Client: Which surface of the target, a TusE/DsrC/DsvC family sulfur relay protein from Thermanaerosceptrum fracticalcis, does this antibody Fv cover?

Target: MAMARMDREGYLVDWSEWDEEVAQVLARDEGIEHLTEKHWLVISFIRNYYEDFQQIPSLRKICTHTGLNTLEIYRLFPSGPVRGPCRIAGLSSLSGC

Starting Fv: VH: QVQLVQSGAEVKKPGSSVKVSCKASGYSTTVYAIHWVRQAPGQGLEWMGWIIIIIDKPQYNEKFKGRVTITADKSTSTAYMELSSLRSEDTAVYYCARRQRGHLYWGQGTTVTVSS VL: DIQMTQSPSSLSASVGDRVTITCKASQNIDNALAWYQQKPGKAPKSLISSGNTLASGVPSRFSGSGSGTDFTLTISSLQPEDFATYFCQQIYEDPRTFGQGTKVEIK

Co-folded model of the target and the binder:
Amino acid sequence: MAMARMDREGYLVDWSEWDEEVAQVLARDEGIEHLTEKHWLVISFIRNYYEDFQQIPSLRKICTHTGLNTLEIYRLFPSGPVRGPCRIAGLSSLSGC
Amino acid sequence: QVQLVQSGAEVKKPGSSVKVSCKASGYSTTVYAIHWVRQAPGQGLEWMGWIIIIIDKPQYNEKFKGRVTITADKSTSTAYMELSSLRSEDTAVYYCARRQRGHLYWGQGTTVTVSS
Amino acid sequence: DIQMTQSPSSLSASVGDRVTITCKASQNIDNALAWYQQKPGKAPKSLISSGNTLASGVPSRFSGSGSGTDFTLTISSLQPEDFATYFCQQIYEDPRTFGQGTKVEIK
Repeated sequence: MAMARMDREGYLVDWSEWDEEVAQVLARDEGIEHLTEKHWLVISFIRNYYEDFQQIPSLRKICTHTGLNTLEIYRLFPSGPVRGPCRIAGLSSLSGC
Repeated sequence: QVQLVQSGAEVKKPGSSVKVSCKASGYSTTVYAIHWVRQAPGQGLEWMGWIIIIIDKPQYNEKFKGRVTITADKSTSTAYMELSSLRSEDTAVYYCARRQRGHLYWGQGTTVTVSS
Repeated sequence: DIQMTQSPSSLSASVGDRVTITCKASQNIDNALAWYQQKPGKAPKSLISSGNTLASGVPSRFSGSGSGTDFTLTISSLQPEDFATYFCQQIYEDPRTFGQGTKVEIK
């Protein structure tokens, strides 16, 4: 794949260039060795929510729709339960991460 | 551009089942929800459920739960909808669809005719 | 389930007329409403998302308005190619229900 462009804060510049490989690159930069099924539940929810509403979901919505509690999400995403998965999903601080 | 290509028309007898496929092509296809919607002749649209291909865990409209099975094959980027115990009322065009940037993109539709 | 009620169920109008179709939700859905156009024998086509956002390639004579429970699709100057059935859909929650449709016939 072509090298995905990141901004100076480490966010993907172009949402449309995101794919599973880009997600894994971002995850490794976040200290996540491999994206598991539970990681993908959160990431895919965020991407689909953004495709529906052009907004990021709240932590409460993430918990409700994934069936994961806040502690589980903190364990999955060390940099934070919204910021971490939001960045790995290819969203930026401009999108509300 | 995402494209959704569905399997061909089917003629079925009551009591049998049908399995419709929906192959997604384009960029990053497996992470997005594929929705299933049907339309009986001369009728409105009815949402049946959805699946995210990479998760392979469907969500159903309760009206159809028990007769509908939605599955996915990540390796081929294909979603499937199987409807069992077919009745004449199940005669319809079955669509798959995916939302991108707020707007829904539809497959071409699969006509399923249930007649004795 | 959120019920979506369209009105009218059908209408006839002349080329150039202003056409208004309404969609009412049984509860608040914020702006989580889409409009579709469907011509006979074809899949539906997206017209509007989020209550008022036009899809790419949709003529500017189409517009959407409303929020909460009451939504309107307007065709400012009806054209012959606008003969179709129009559906609304809420995407606020599952099941993502549709209105029953409005058939627009050109005189």

Consultant: A mostly helical face mixing aromatic and acidic residues, spanning W15 to E20 and E37 to Q55. Numbering is sequential along each chain. All structures and binding outcomes here are computed predictions, not assay measurements.

Client: The first round makes heavy-chain Y27→D and V31→N, plus light-chain I91→L. The old residues touch target E17 to D19; W18, W40, S44 and N48; and F53, respectively. Is affinity predicted to drop?

Consultant: Yes, so the start remains the reference. The pose shifts, heavy-chain D27 loses steady contact and light-chain L91 only grazes the target. Heavy-chain N31 hydrogen-bonds to target E20 but leaves W18. Lost packing probably contributes.

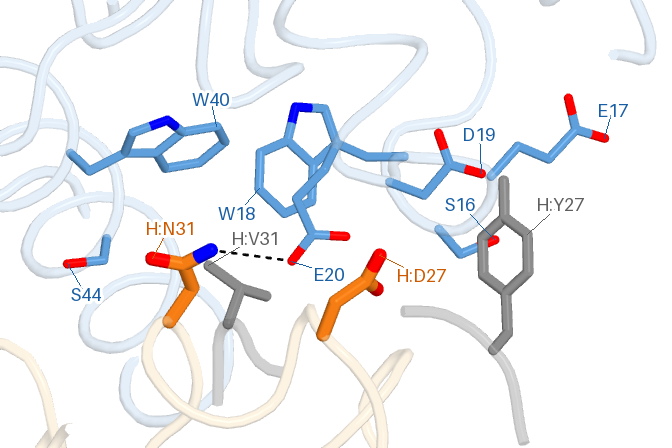
Heavy-chain V31→N and Y27→D near target E17, W18, E20 and W40, with old side chains gray, new ones orange and target residues blue. Here and below, any dashes link polar atoms that lie close in one sampled model; the discussion ignores those that don't recur across predictions.

Client: Next come heavy-chain A33→Y, whose backbone bonds to target N48, and Q100→K, which grazes target E51. Is the target bound more firmly in the model?

Consultant: Yes, more firmly, and this becomes the reference. Heavy-chain Y33 keeps the backbone bond and adds packing against target N48, plausibly filling empty space. Heavy-chain K100 remains peripheral, though its charge may suit this acidic surface.

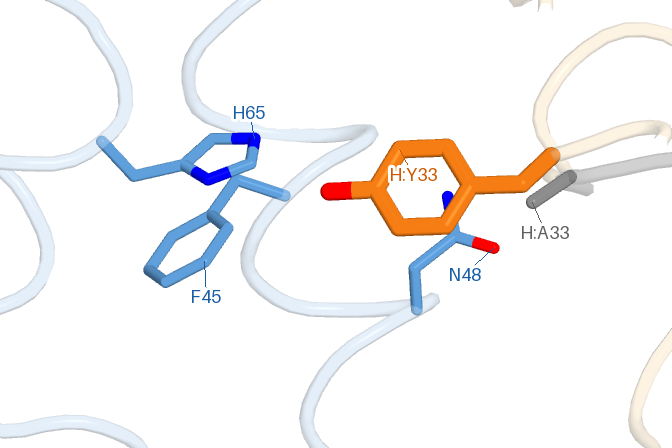
Heavy-chain A33→Y beside target F45, N48 and H65.

Client: Heavy-chain K57→Y changes a contact with target L41, and light-chain A32→R a faint one with F53. Does the modelled grip tighten?

Consultant: Seemingly yes, and both mutations carry forward. Heavy-chain Y57 still rests on target L41. Light-chain R32 lies against target F53 and hydrogen-bonds to Y49 and Q55, so its reach and polar tip probably help.

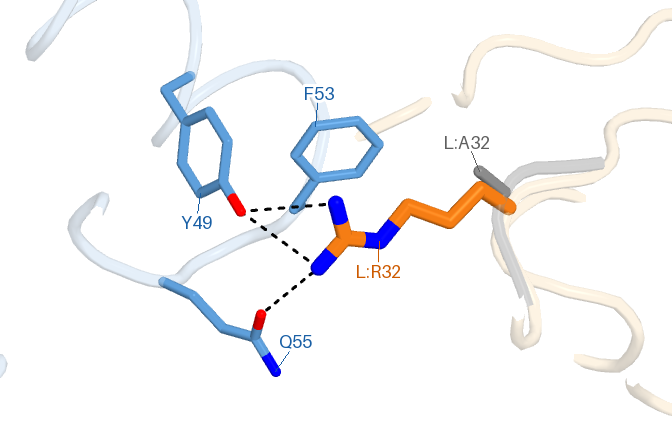
Light-chain A32→R with target Y49, F53 and Q55.

Client: Should I expect a boost from heavy-chain Y57→H, on target L41, with light-chain R96→I, which replaces a salt bridge to target D52?

Consultant: No, expect a steep decline. Heavy-chain H57 keeps its packing and bonds to target E37, but light-chain I96 has no lasting contact. Losing the charge pair is the likelier cause.

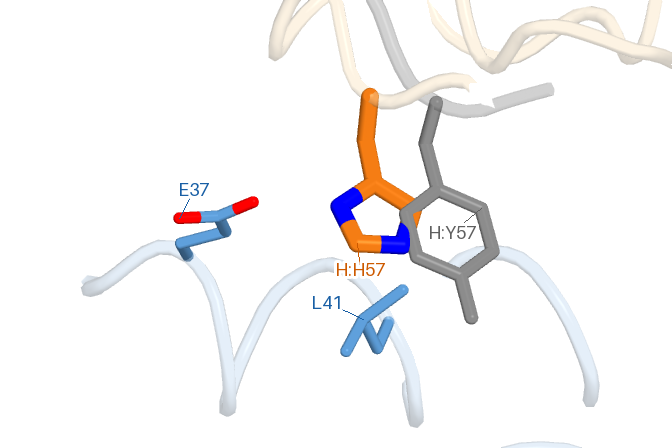
Heavy-chain Y57→H beside target E37 and L41.

Client: Heavy-chain R99 salt-bridges target D52, heavy-chain K100 skims E51, and light-chain R32 engages Y49, F53 and Q55. What's the predicted outcome of R99→Y, K100→Y and R32→M?

Consultant: A large reduction. Heavy-chain Y99 and light-chain M32 retain packing but lose the polar bonds, while heavy-chain Y100 stays marginal. Removing so much positive charge near an acidic patch may also hurt.

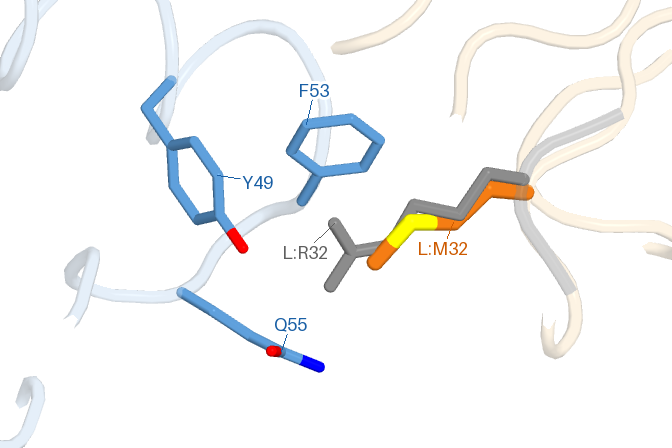
Light-chain R32→M with target Y49, F53 and Q55.

Client: Does the model lose affinity with heavy-chain T30→L and R99→T, which replace a hydrogen bond to target E20 and the bridge to D52?

Consultant: No, predicted affinity is preserved, and the reference stays. Heavy-chain L30 leans on target E20, while heavy-chain T99 hydrogen-bonds to D52. A neutral hydrogen-bond donor apparently can substitute for that arginine.

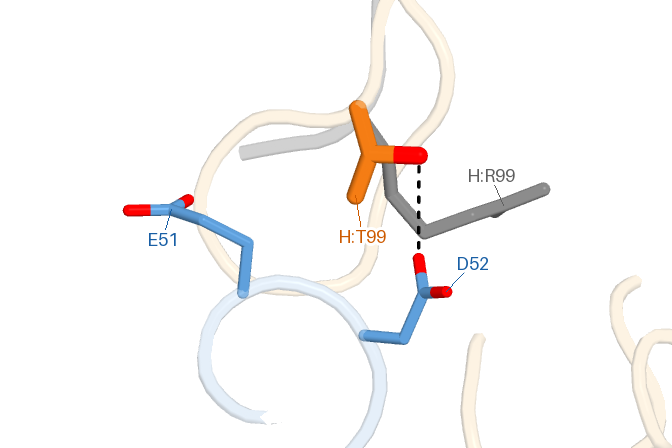
Heavy-chain R99→T beside target E51 and D52.

Client: Now heavy-chain Y33→V and K100→Q, with light-chain R32→A. The originals contact target N48 and H65; E51, faintly; and Y49, F53 and Q55. Is modelled binding firmer?

Consultant: No, far less firm. The pose moves and the hydrogen bonds from these positions vanish, leaving heavy-chain V33 on target N48 and light-chain A32 on F53. The shorter side chains probably cannot anchor the loops.

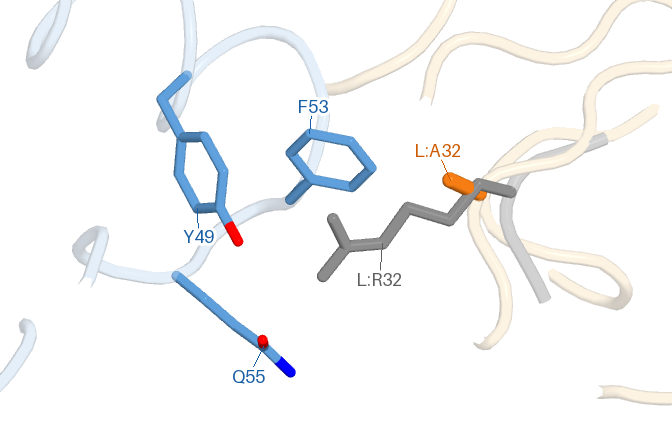
Light-chain R32→A with target Y49, F53 and Q55.

Client: Heavy-chain T30 bonds to target E20, and heavy-chain I55 sits against E37, W40 and L41. Do T30→F and I55→R tighten the predicted hold?

Consultant: Seemingly not; it loosens drastically, and no reliable complex emerges. Arginine may suit that largely hydrophobic patch poorly, or phenylalanine may be too bulky, but there are no dependable contacts to decide.

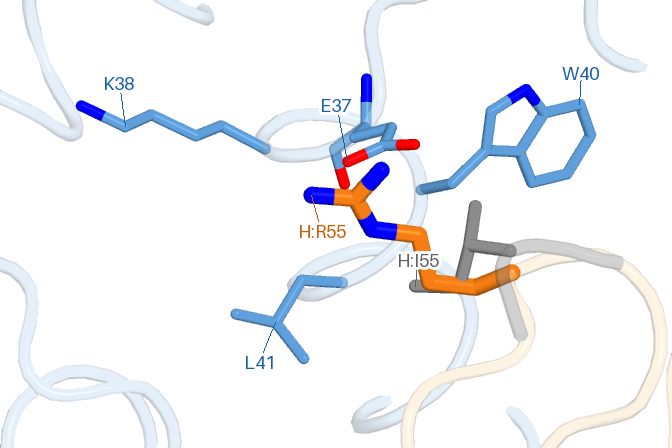
Heavy-chain I55→R, overlaid on the reference pose, near target E37, K38, W40 and L41.

Client: Should I expect a boost from heavy-chain Y32→E, I52→W and G102→L? The old residues bond to target R47 and E51, touch S44, and pair with the E51 backbone, respectively.

Consultant: No, expect a severe decline, with the binding position uncertain. Glutamate might repel target E51, and tryptophan might crowd the helix, but both explanations are conjecture.

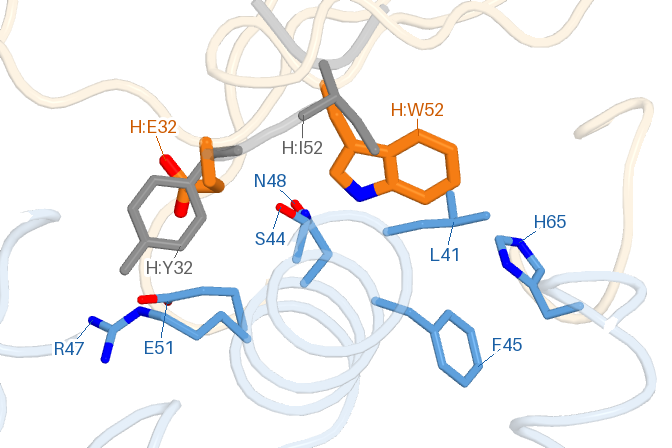
Heavy-chain Y32→E and I52→W, overlaid on the reference pose, near target S44, R47, N48 and E51.

Client: What's the predicted outcome of heavy-chain Y27→H, T30→L and G102→L? Those positions currently meet target S16 to W18, E20, and the E51 backbone.

Consultant: An improvement, giving a new reference. Heavy-chain H27 bonds to the target W18 backbone and touches D19, while heavy-chain L30 just brushes E20. Heavy-chain L102 keeps its backbone bond and adds packing on target F53 and Q54. That extra coverage may help, and suggests this leucine alone does not explain the previous round.

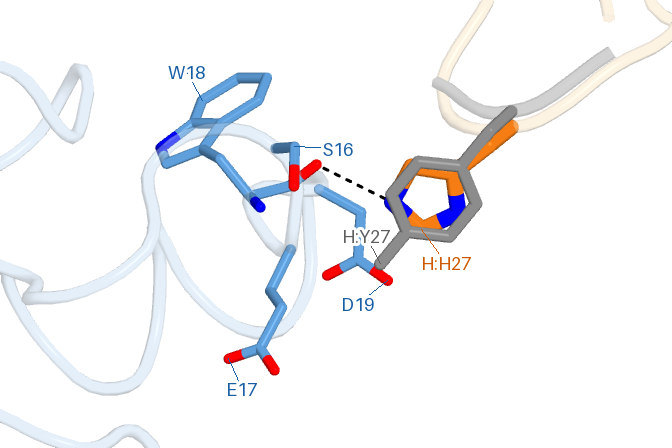
Heavy-chain Y27→H beside target S16, E17, W18 and D19.

Client: Is predicted affinity lost with heavy-chain I55→M, R101→G and L102→D? The originals contact target E37, W40 and L41; W15 and E51; and E51, F53 and Q54.

Consultant: Yes, much of it. Heavy-chain M55 leaves target E37, heavy-chain G101 keeps its backbone bond but leaves W15, and heavy-chain D102 disengages. Reduced packing and a carboxylate near target E51 are plausible causes.

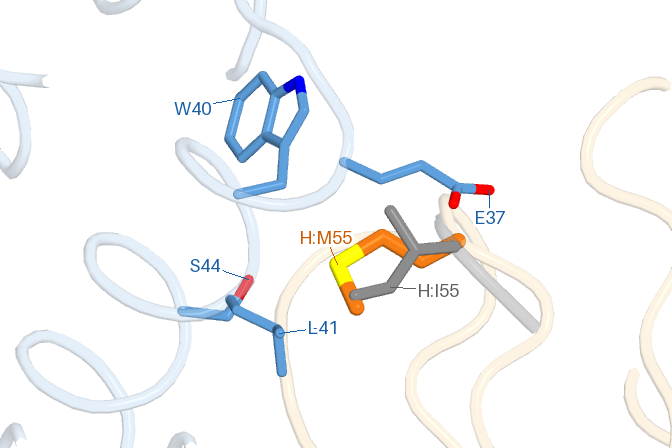
Heavy-chain I55→M with target E37, W40, L41 and S44.

Client: I'm curious whether heavy-chain Y33→K, at target N48, and R99→T, at E51 and D52, make modelled binding firmer.

Consultant: No, much weaker. Heavy-chain K33 keeps the N48 contacts and heavy-chain T99 again bonds to target D52, so the contacts explain little. Since that threonine is tolerated in an earlier background, suspicion falls on losing the aromatic ring.

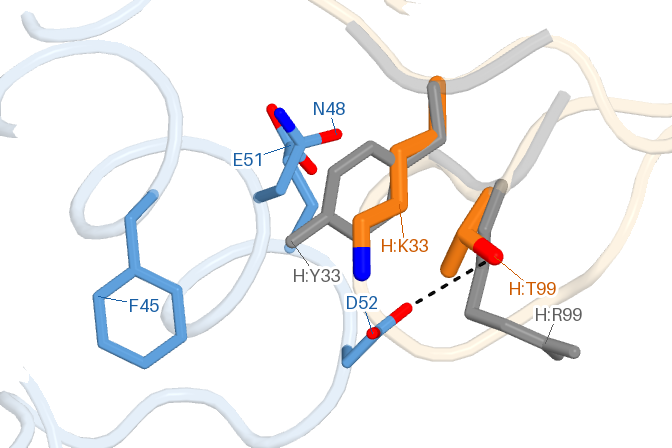
Heavy-chain Y33→K and R99→T near target F45, N48, E51 and D52.

Client: Do heavy-chain Y32→H, I55→L and L102→R tighten the predicted grip? The old residues meet target R47 and E51; E37, W40 and L41; and E51, F53 and Q54.

Consultant: Seemingly not; it loosens. Heavy-chain H32 and L55 preserve their contacts, the histidine adding target N48. Heavy-chain R102 keeps only target Q54, and its lost backbone bond and F53 packing may account for the drop.

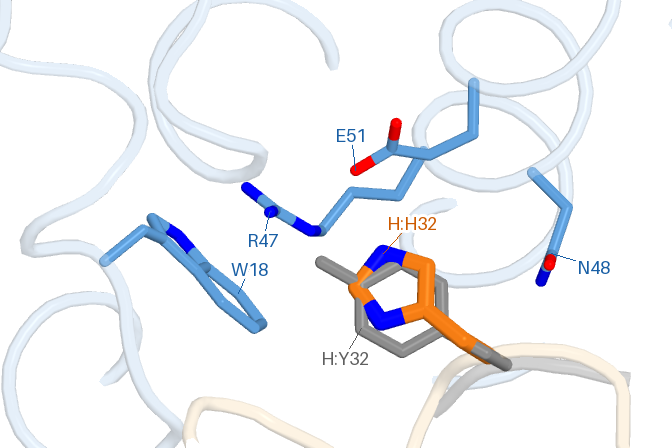
Heavy-chain Y32→H with target W18, R47, N48 and E51.

Client: Should I expect a boost from heavy-chain R99→L, at the bridge to target D52, with light-chain I91→N, on F53?

Consultant: No, expect a sharp decline. Heavy-chain L99 packs against target D52 but cannot hydrogen-bond to it, unlike arginine or threonine. Light-chain N91 does bond to D52, yet puts a polar group against F53. Either mutation could be costly.

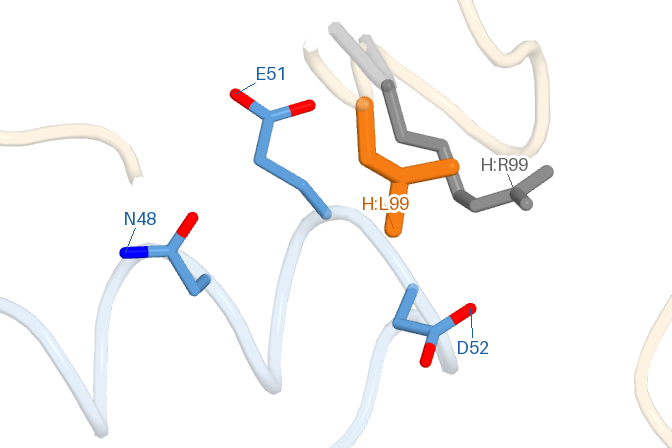
Heavy-chain R99→L near target N48, E51 and D52.

Client: What's the predicted outcome of heavy-chain V31→M and Y32→N with light-chain R96→T? The originals contact target W18, E20, W40, S44 and N48; R47 and E51; and D52.

Consultant: A large reduction, with no trustworthy placement of the antibody. Disturbing the first heavy-chain loop and the salt bridge together may be too much, though their effects cannot be separated.

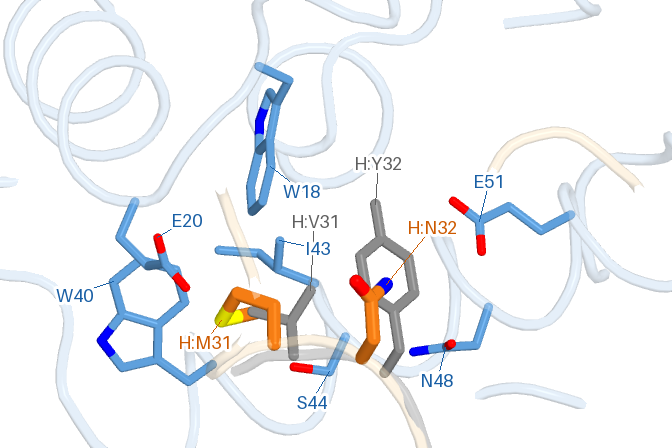
Heavy-chain V31→M and Y32→N near target W18, W40, S44, N48 and E51.

Client: Which design comes out best?

Consultant: The round ten reference, predicted to bind far better than the start, with a confidently modelled interface. It carries heavy-chain Y27→H, T30→L, A33→Y, K57→Y, Q100→K and G102→L, plus light-chain A32→R.

Final Fv: VH: QVQLVQSGAEVKKPGSSVKVSCKASGHSTLVYYIHWVRQAPGQGLEWMGWIIIIIDYPQYNEKFKGRVTITADKSTSTAYMELSSLRSEDTAVYYCARRKRLHLYWGQGTTVTVSS VL: DIQMTQSPSSLSASVGDRVTITCKASQNIDNRLAWYQQKPGKAPKSLISSGNTLASGVPSRFSGSGSGTDFTLTISSLQPEDFATYFCQQIYEDPRTFGQGTKVEIK

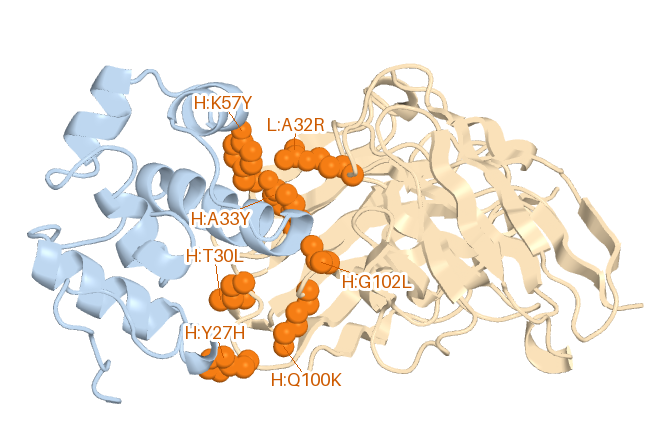
The final complex, with the target pale blue, the binder pale orange and side chains differing from the start as orange spheres.

Client: What does this target want from a binder?

Consultant: Every round combines mutations, so individual preferences are inferences. The predictions favor compact hydrophobic residues at heavy-chain 31, 52, 54 and 55, covering target W18, W40, L41 and S44, and tyrosines at heavy-chain 32 and 33, against R47 and N48.

For target D52, they favor light-chain R96 and a hydrogen-bond donor at heavy-chain 99. Around target F53, they favor hydrophobic light-chain I91 and heavy-chain L102, the latter also bonding to E51 through its backbone, with light-chain R32 reaching Y49 and Q55.

They disfavor acidic residues facing the target's carboxylates, charge at heavy-chain 102, removing the heavy-chain Y33 ring, and replacing light-chain R32 or R96 with side chains that lose their polar bonds.